# Designing a minibinder for a LuxR-like protein

The target is the transcription factor LuxR-like autoinducer-binding domain-containing protein from Sulfitobacter sp. SK012.

Target sequence: MGSLPQVLDHVDRILKCTSISDVWALHAEQMSLYGFDRLLYLATSFREHGRWGENADVLVLSNYNKDIIDHYVGKGLHKKANMVPQEKSKPGAYSWREFLERQKRGEITDDEKELGELRTKWKIHAGYTIWFDEISERNNSVMGLGANRKLSQDRVDALWAQKGSEIFLLSIPE

Starting binder: MSEEYEKEFQLEAVAYLRDKLEKYASKLTDDEKAQAEEYIAEIDAGNPRMYTYIKRAYRILRKYMN

The two are predicted to dock like this:
Amino acid sequence: MGSLPQVLDHVDRILKCTSISDVWALHAEQMSLYGFDRLLYLATSFREHGRWGENADVLVLSNYNKDIIDHYVGKGLHKKANMVPQEKSKPGAYSWREFLERQKRGEITDDEKELGELRTKWKIHAGYTIWFDEISERNNSVMGLGANRKLSQDRVDALWAQKGSEIFLLSIPE
Amino acid sequence: MSEEYEKEFQLEAVAYLRDKLEKYASKLTDDEKAQAEEYIAEIDAGNPRMYTYIKRAYRILRKYMN
């Protein structure tokens, strides 16, 4: 186990922040130390069947280049393709391995091909996705943890086997 | 994520939170104590939401920790 007191010390630093910007900066810094230096957080209020609301109602926090966010979120691709399929808004942490294997077999939709091309362009080769839905059926939020371009999905999965609980704890929006 | 690692994390969290609850019990309101105990019990039982409950219990207790 990593050190739970050290993880909770970081939680304490987050709780002392007075702005969302400061919270995000601390979180992004910590995730980068694990190897996840490409983060995208999406949160929305929606009332219909687990679907995302209109773009105007979406909170986006990211350390990605504006161009990728404009494409993925601004053009609505996030509603049509995700690295981890959103069915019934099930909370949990999910490896990107299943998507990557489907992509190798050509078993992905046209929208998923577009997501794959976007990832290839920006060298986002591996990662994990955390789906949150712990408070309300009206809220849906997700965090994409894109790994450093040099990390394979095998390395990311191995990292998650050893550190995933603490990463999950740190990522919960509370 | 290995089942051994996750179980060890769960057990460490329960032990940590119970120790702090006992140590700072006199400073908590009755409501805060009851809520923290409830969260800790759910963590100990292996509730799927245990990470949320760890964070919530800690948030209650940290107010009285230096």

All structures and binding changes here are computed, not measured.

## 1. Tyr58→Leu and Arg62→Tyr

Problem: Is the binder variant with Tyr58→Leu and Arg62→Tyr worth synthesizing for tighter binding?

Solution: No, it is predicted to bind far worse. In the binder's third helix, Tyr58 rests against target Leu8, Val11 and Asp12, while Arg62 forms a salt bridge with Asp12. The variant has no reliable pose; losing the ring, the charge or both may be responsible.

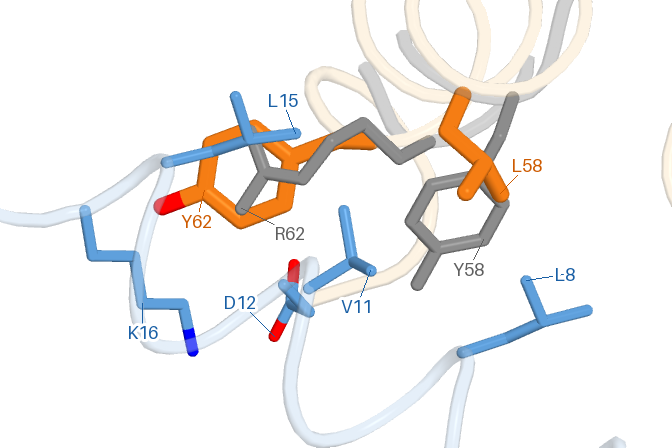
Tyr58→Leu and Arg62→Tyr near target Leu8, Val11, Asp12, Leu15 and Lys16, with old side chains gray, new ones orange and target residues blue. Here and below, any dashes link polar atoms that lie close in one sampled model; the text counts only contacts that most of the models share.

## 2. Tyr5→Phe and Tyr51→Trp

Problem: Do Tyr5→Phe and Tyr51→Trp enhance affinity over the running best?

Solution: No, predicted affinity is greatly diminished. Tyr5, in the first helix, lies against target Gln162, Lys163 and Ser165. Tyr51, in the third, hydrogen-bonds to Ser165 and contacts Phe168, Leu169 and Ile172. Tryptophan's bulk and missing hydroxyl could disrupt that fit, but no dependable pose emerges to show it.

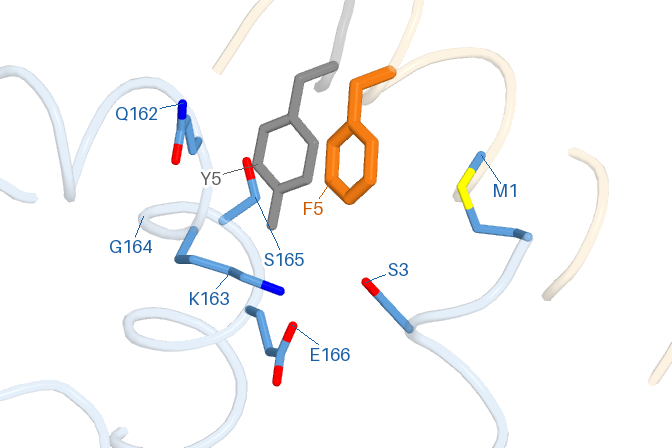
Tyr5→Phe near target Gln162, Lys163 and Ser165.

## 3. Tyr16→Val and Tyr58→Val

Problem: Would ordering Tyr16→Val with Tyr58→Val give me a better binder?

Solution: No, a worse one is expected. Tyr16, in the first helix, covers target Leu4 and Leu8, and Tyr58 also meets Leu8. The new pose is uncertain, but short valines plausibly leave this hydrophobic patch underfilled.

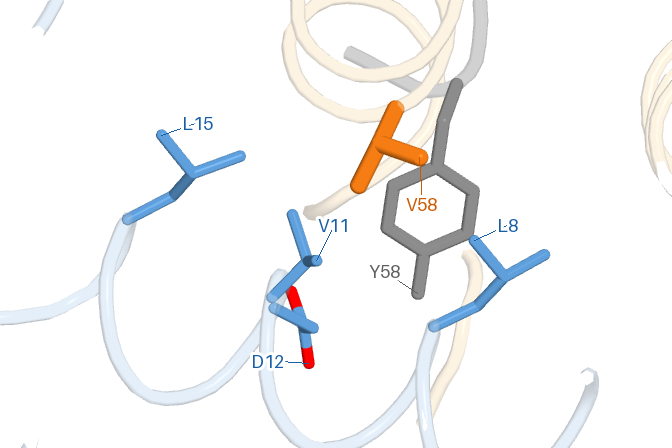
Tyr58→Val near target Leu8, Val11, Asp12 and Leu15.

## 4. Tyr5→Asn and Tyr58→Phe

Problem: Any binding penalty from Tyr5→Asn and Tyr58→Phe?

Solution: None; the model predicts a bonus. Asn5 trades tyrosine's packing for a hydrogen bond to the backbone of target Ala161. Phe58 gives up a hydrogen bond to the Leu8 backbone but still covers Leu8, Val11 and Asp12, suggesting the hydroxyl is dispensable. Binder Lys55 also gains packing against target Ile172. Neither replacement can be credited alone, and both enter the running best.

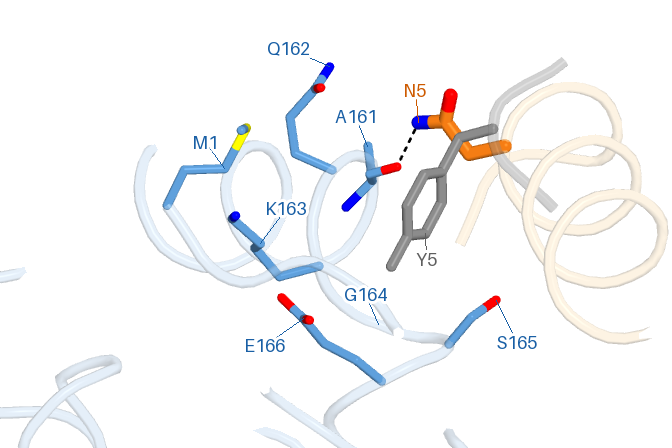
Tyr5→Asn near target Ala161, Gln162 and Ser165.

## 5. Glu6→Asp and Lys55→Gly

Problem: Is the variant with Glu6→Asp and Lys55→Gly worse at binding than the running best?

Solution: Yes, far worse by prediction, with no trustworthy pose. Glu6 only grazes target Ser165. Lys55, in the third helix, contacts Val11 and Glu174 and hydrogen-bonds to the backbone of Leu169 and Ile172. Glycine removes that side chain and tends to weaken helices, making it the likelier cause.

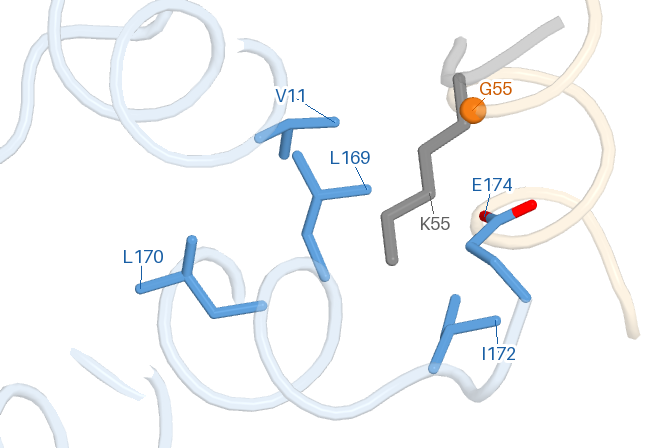
Lys55→Gly near target Val11, Leu169, Ile172 and Glu174.

## 6. Lys55→Met and Arg62→Lys

Problem: Would I regret ordering Lys55→Met with Arg62→Lys?

Solution: Probably; modelled binding gets much worse. Methionine approximates Lys55's length but lacks an amino group to bond with the target backbone. Lys62 stays positive, though it may meet target Asp12 less well than arginine. Without a credible pose, both explanations remain tentative.

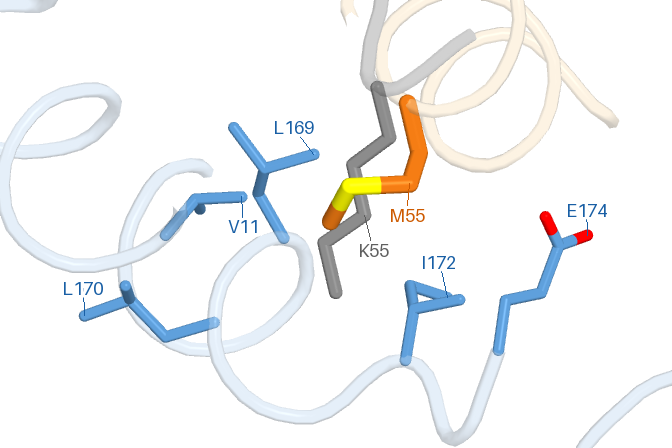
Lys55→Met near target Val11, Leu169, Ile172 and Glu174.

## 7. Ala13→Val

Problem: Is Ala13→Val worth synthesizing if I want tighter binding?

Solution: No, it probably binds worse, according to the model. In the first helix, Ala13 just brushes target Leu4, whereas valine packs against it. Binder Asn5 and Tyr51 also gain contacts, but Lys55 loses its packing against target Val11 and Ile172. The extra bulk may shift the binder unfavorably.

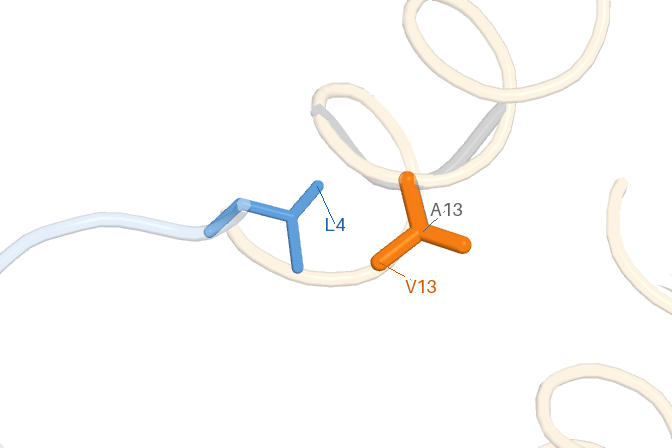
Ala13→Val beside target Leu4.

## 8. Tyr51→Trp and Phe58→Leu

Problem: Does the variant with Tyr51→Trp and Phe58→Leu show enhanced affinity?

Solution: No, computed affinity drops sharply and the pose is unresolved. Tyr51 loses the hydroxyl available to target Ser165, and position 58 loses its ring over Leu8 and Val11. Each replacement has already appeared in a poorer variant, so either could contribute.

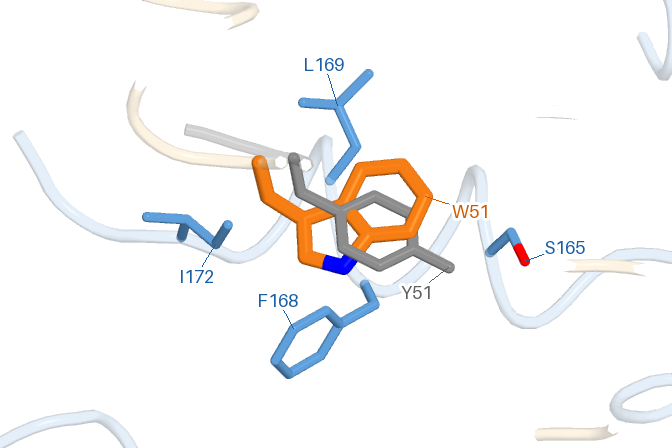
Tyr51→Trp near target Ser165, Phe168, Leu169 and Ile172.

## 9. Asn5→Lys and Phe9→Leu

Problem: Would Asn5→Lys with Phe9→Leu give me a better binder than I have now?

Solution: No, the prediction is a worse binder. Lys5 leans on target Gln162 but loses the backbone bond to Ala161. Along the same helix, Leu9 retains Phe9's contacts with target Leu4 and Ser165 but misses Glu166 and Leu169. Phenylalanine seems better sized to span both target helices, although the replacements are not tested separately.

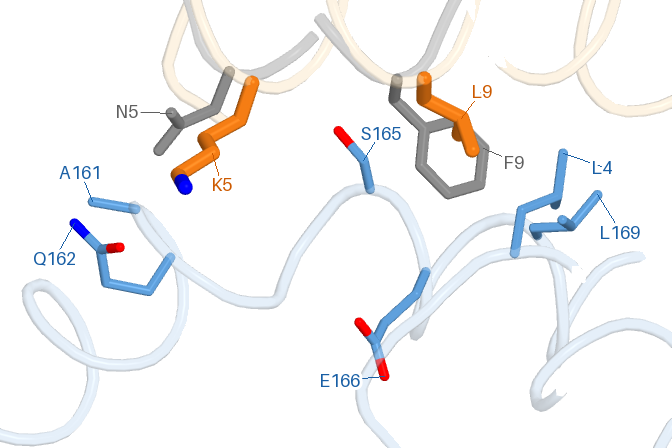
Asn5→Lys and Phe9→Leu near target Leu4, Ala161, Gln162, Ser165 and Leu169.

## 10. Lys55→Glu and Arg62→Lys

Problem: Is there a binding penalty from Lys55→Glu and Arg62→Lys?

Solution: Yes, a large predicted penalty, and no convincing pose. Glutamate would put negative charge near target Glu174 and the backbone oxygens that lysine bonds with, which is likely unfavorable. Shortening Arg62 may also weaken its bridge to target Asp12.

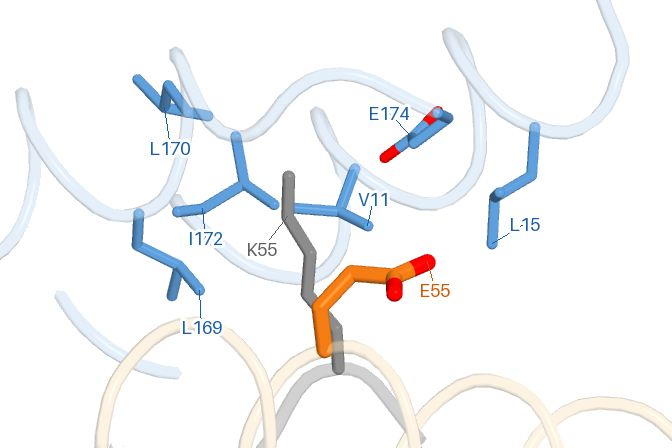
Lys55→Glu near target Val11, Leu169, Ile172 and Glu174.

## 11. Leu28→Met and Thr52→Asn

Problem: Do Leu28→Met and Thr52→Asn make binding worse than in the running best?

Solution: No, it is predicted to be better. Loop position 28 makes no lasting target contact with either residue. In the third helix, Thr52 skims target Ile172 and Glu174, whereas Asn52 settles against Ile172, as does its binder neighbor Tyr51. That closer fit may explain the gain, though an indirect effect of Met28 is possible. Both replacements are carried forward.

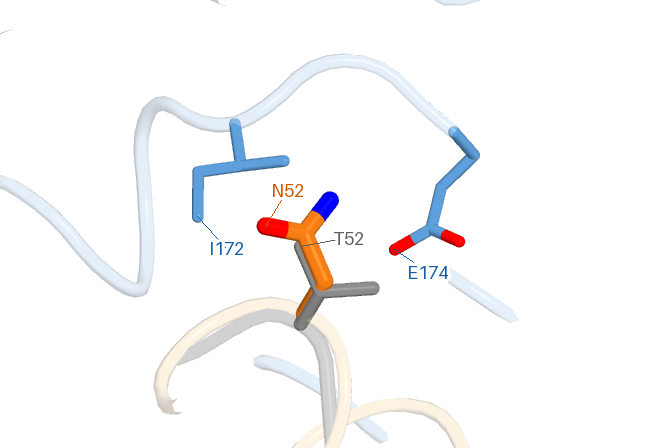
Thr52→Asn near target Ile172 and Glu174.

## 12. Arg49→Pro and Arg59→Ile

Problem: Are Arg49→Pro and Arg59→Ile something I'd regret ordering?

Solution: Probably; binding is expected to get far worse. Proline at loop position 49 loses the salt bridge to target Asp133. Arg59, in the third helix, lightly touches target Leu15 and Glu174, while isoleucine only brushes Leu15. Removing positive charges beside acidic target residues is a plausible cause.

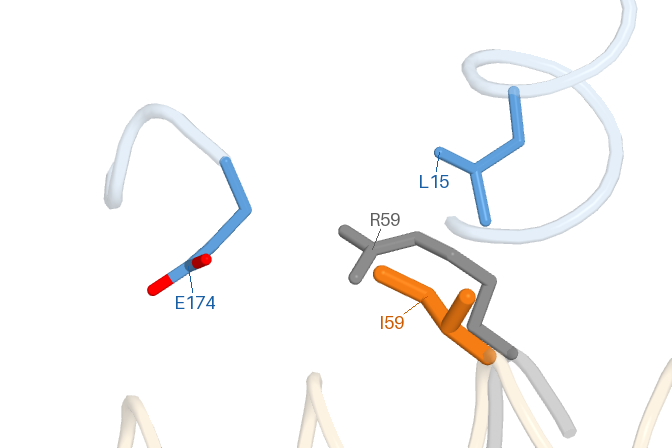
Arg59→Ile near target Leu15 and Glu174.

## 13. Glu6→Asp and Phe58→Leu

Problem: Is Glu6→Asp with Phe58→Leu worth making for tighter binding?

Solution: No, it is modelled to bind much worse, with an uncertain pose. Glu6 hardly meets the target, so suspicion falls on losing Phe58's ring over target Leu8, Val11 and Asp12. Aspartate's poorer helix-forming tendency could also matter.

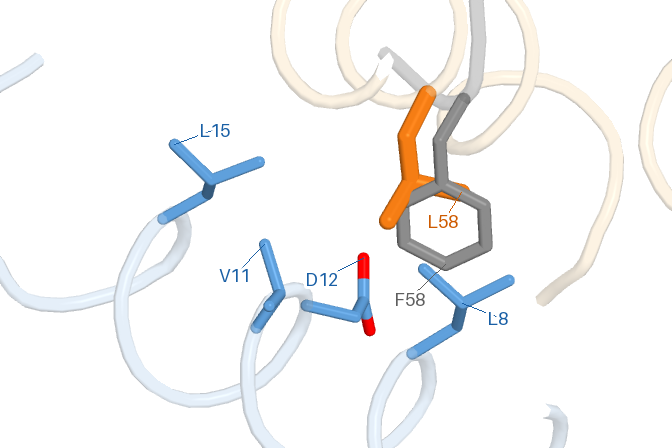
Phe58→Leu near target Leu8, Val11, Asp12 and Leu15.

## 14. Ala13→Arg and Arg49→Leu

Problem: Do Ala13→Arg and Arg49→Leu raise affinity above the running best?

Solution: No, predicted affinity is greatly reduced. Arg13 would bring a long, charged side chain beside hydrophobic target Leu4, where even valine fares worse than alanine. Leu49 cannot form the salt bridge with target Asp133. No reliable pose distinguishes these possibilities.

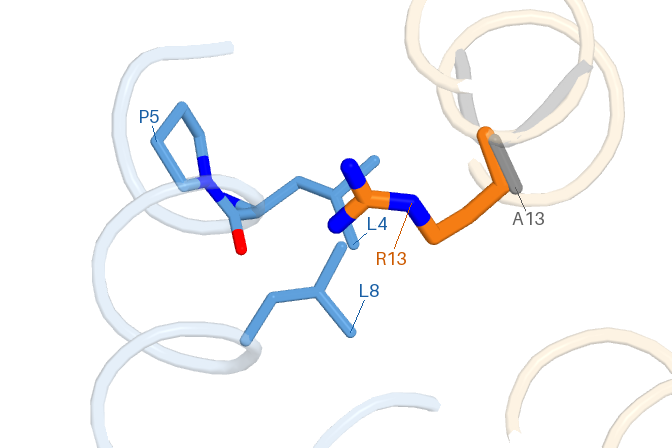
Ala13→Arg near target Leu4, Pro5 and Leu8, with the variant laid onto the earlier design's pose.

## 15. Met1→Glu

Problem: Would ordering Met1→Glu get me a better binder?

Solution: No, a worse one by prediction. Met1, at the binder's tip, lies against target Gly164 and Ser165, while glutamate makes no persistent contact. Binder Ser2 gains contact with target Ala161, apparently too little to compensate. The charged side chain may prefer water to this surface.

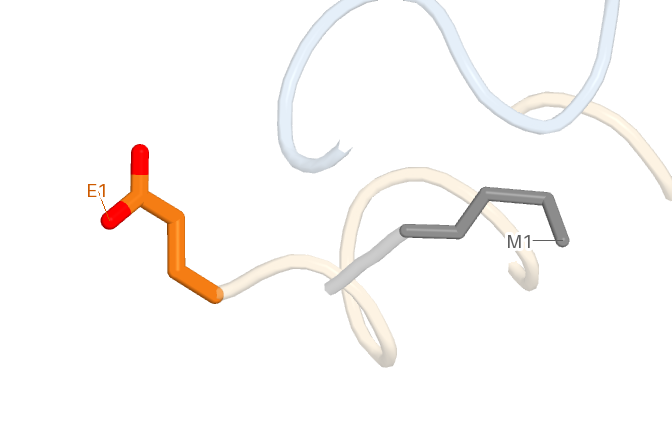
Met1→Glu, with the old binder laid onto the new pose and no target residue close enough to draw.

## 16. Leu17→Phe

Problem: Any binding penalty from Leu17→Phe?

Solution: None; it is a predicted bonus. Leu17, in the first helix, has no steady target contact, but phenylalanine reaches target Leu8, probably extending the hydrophobic interface. Binder Ser2 takes over the Ala161 backbone bond from Asn5, which now bonds to the backbone of Gln162 and Ser165, while Met1 leaves Ser165. Phe17 joins the running best.

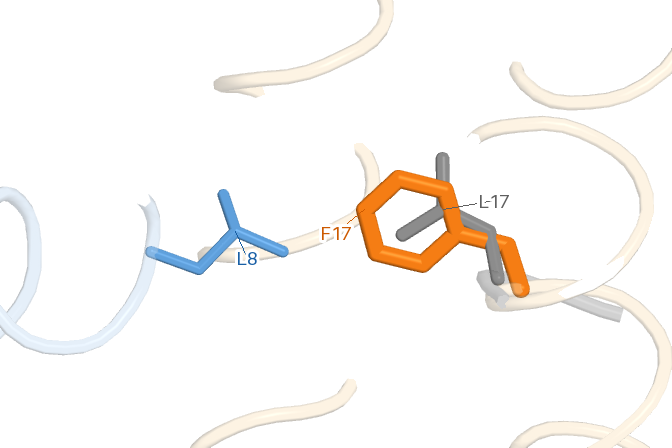
Leu17→Phe beside target Leu8.

## What this target wants from a binder

The best design overall carries Tyr5→Asn, Leu17→Phe, Leu28→Met, Thr52→Asn and Tyr58→Phe. It is predicted to bind far better than the starting binder, and its modelled interface is confident.

Final binder: MSEENEKEFQLEAVAYFRDKLEKYASKMTDDEKAQAEEYIAEIDAGNPRMYNYIKRAFRILRKYMN

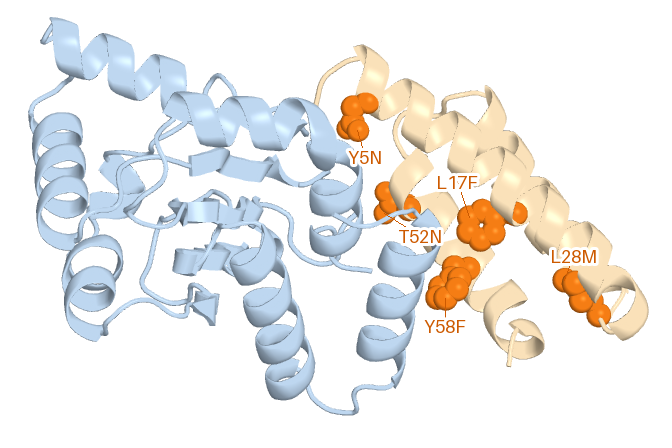
The final complex, with the target pale blue, the binder pale orange and side chains that differ from the start shown as orange spheres.

The predictions favor aromatic rings over the target's hydrophobic helix faces. Binder Phe9 spans target Leu4 and Leu169, while Tyr16, Phe17 and Phe58 gather around Leu8. Binder Tyr51 covers target Phe168, Leu169 and Ile172 and hydrogen-bonds to Ser165.

They also favor positive side chains, with binder Arg49, Arg56 and Arg62 bridging to target Asp133, Glu174 and Asp12, respectively, and Lys55 bonding to the backbone of Leu169 and Ile172. Small polar residues suit the edges, where binder Asn5 bonds to target Gln162 and Ser165, and Asn52 to Glu174.

On the binder, the predictions argue against enlarging Ala13 or putting glutamate at position 1, each tested alone. Paired replacements suggest, less certainly, avoiding smaller aliphatic residues at 9, 16 and 58, tryptophan at 51, and the loss of Arg49, Lys55, Arg59 or Arg62.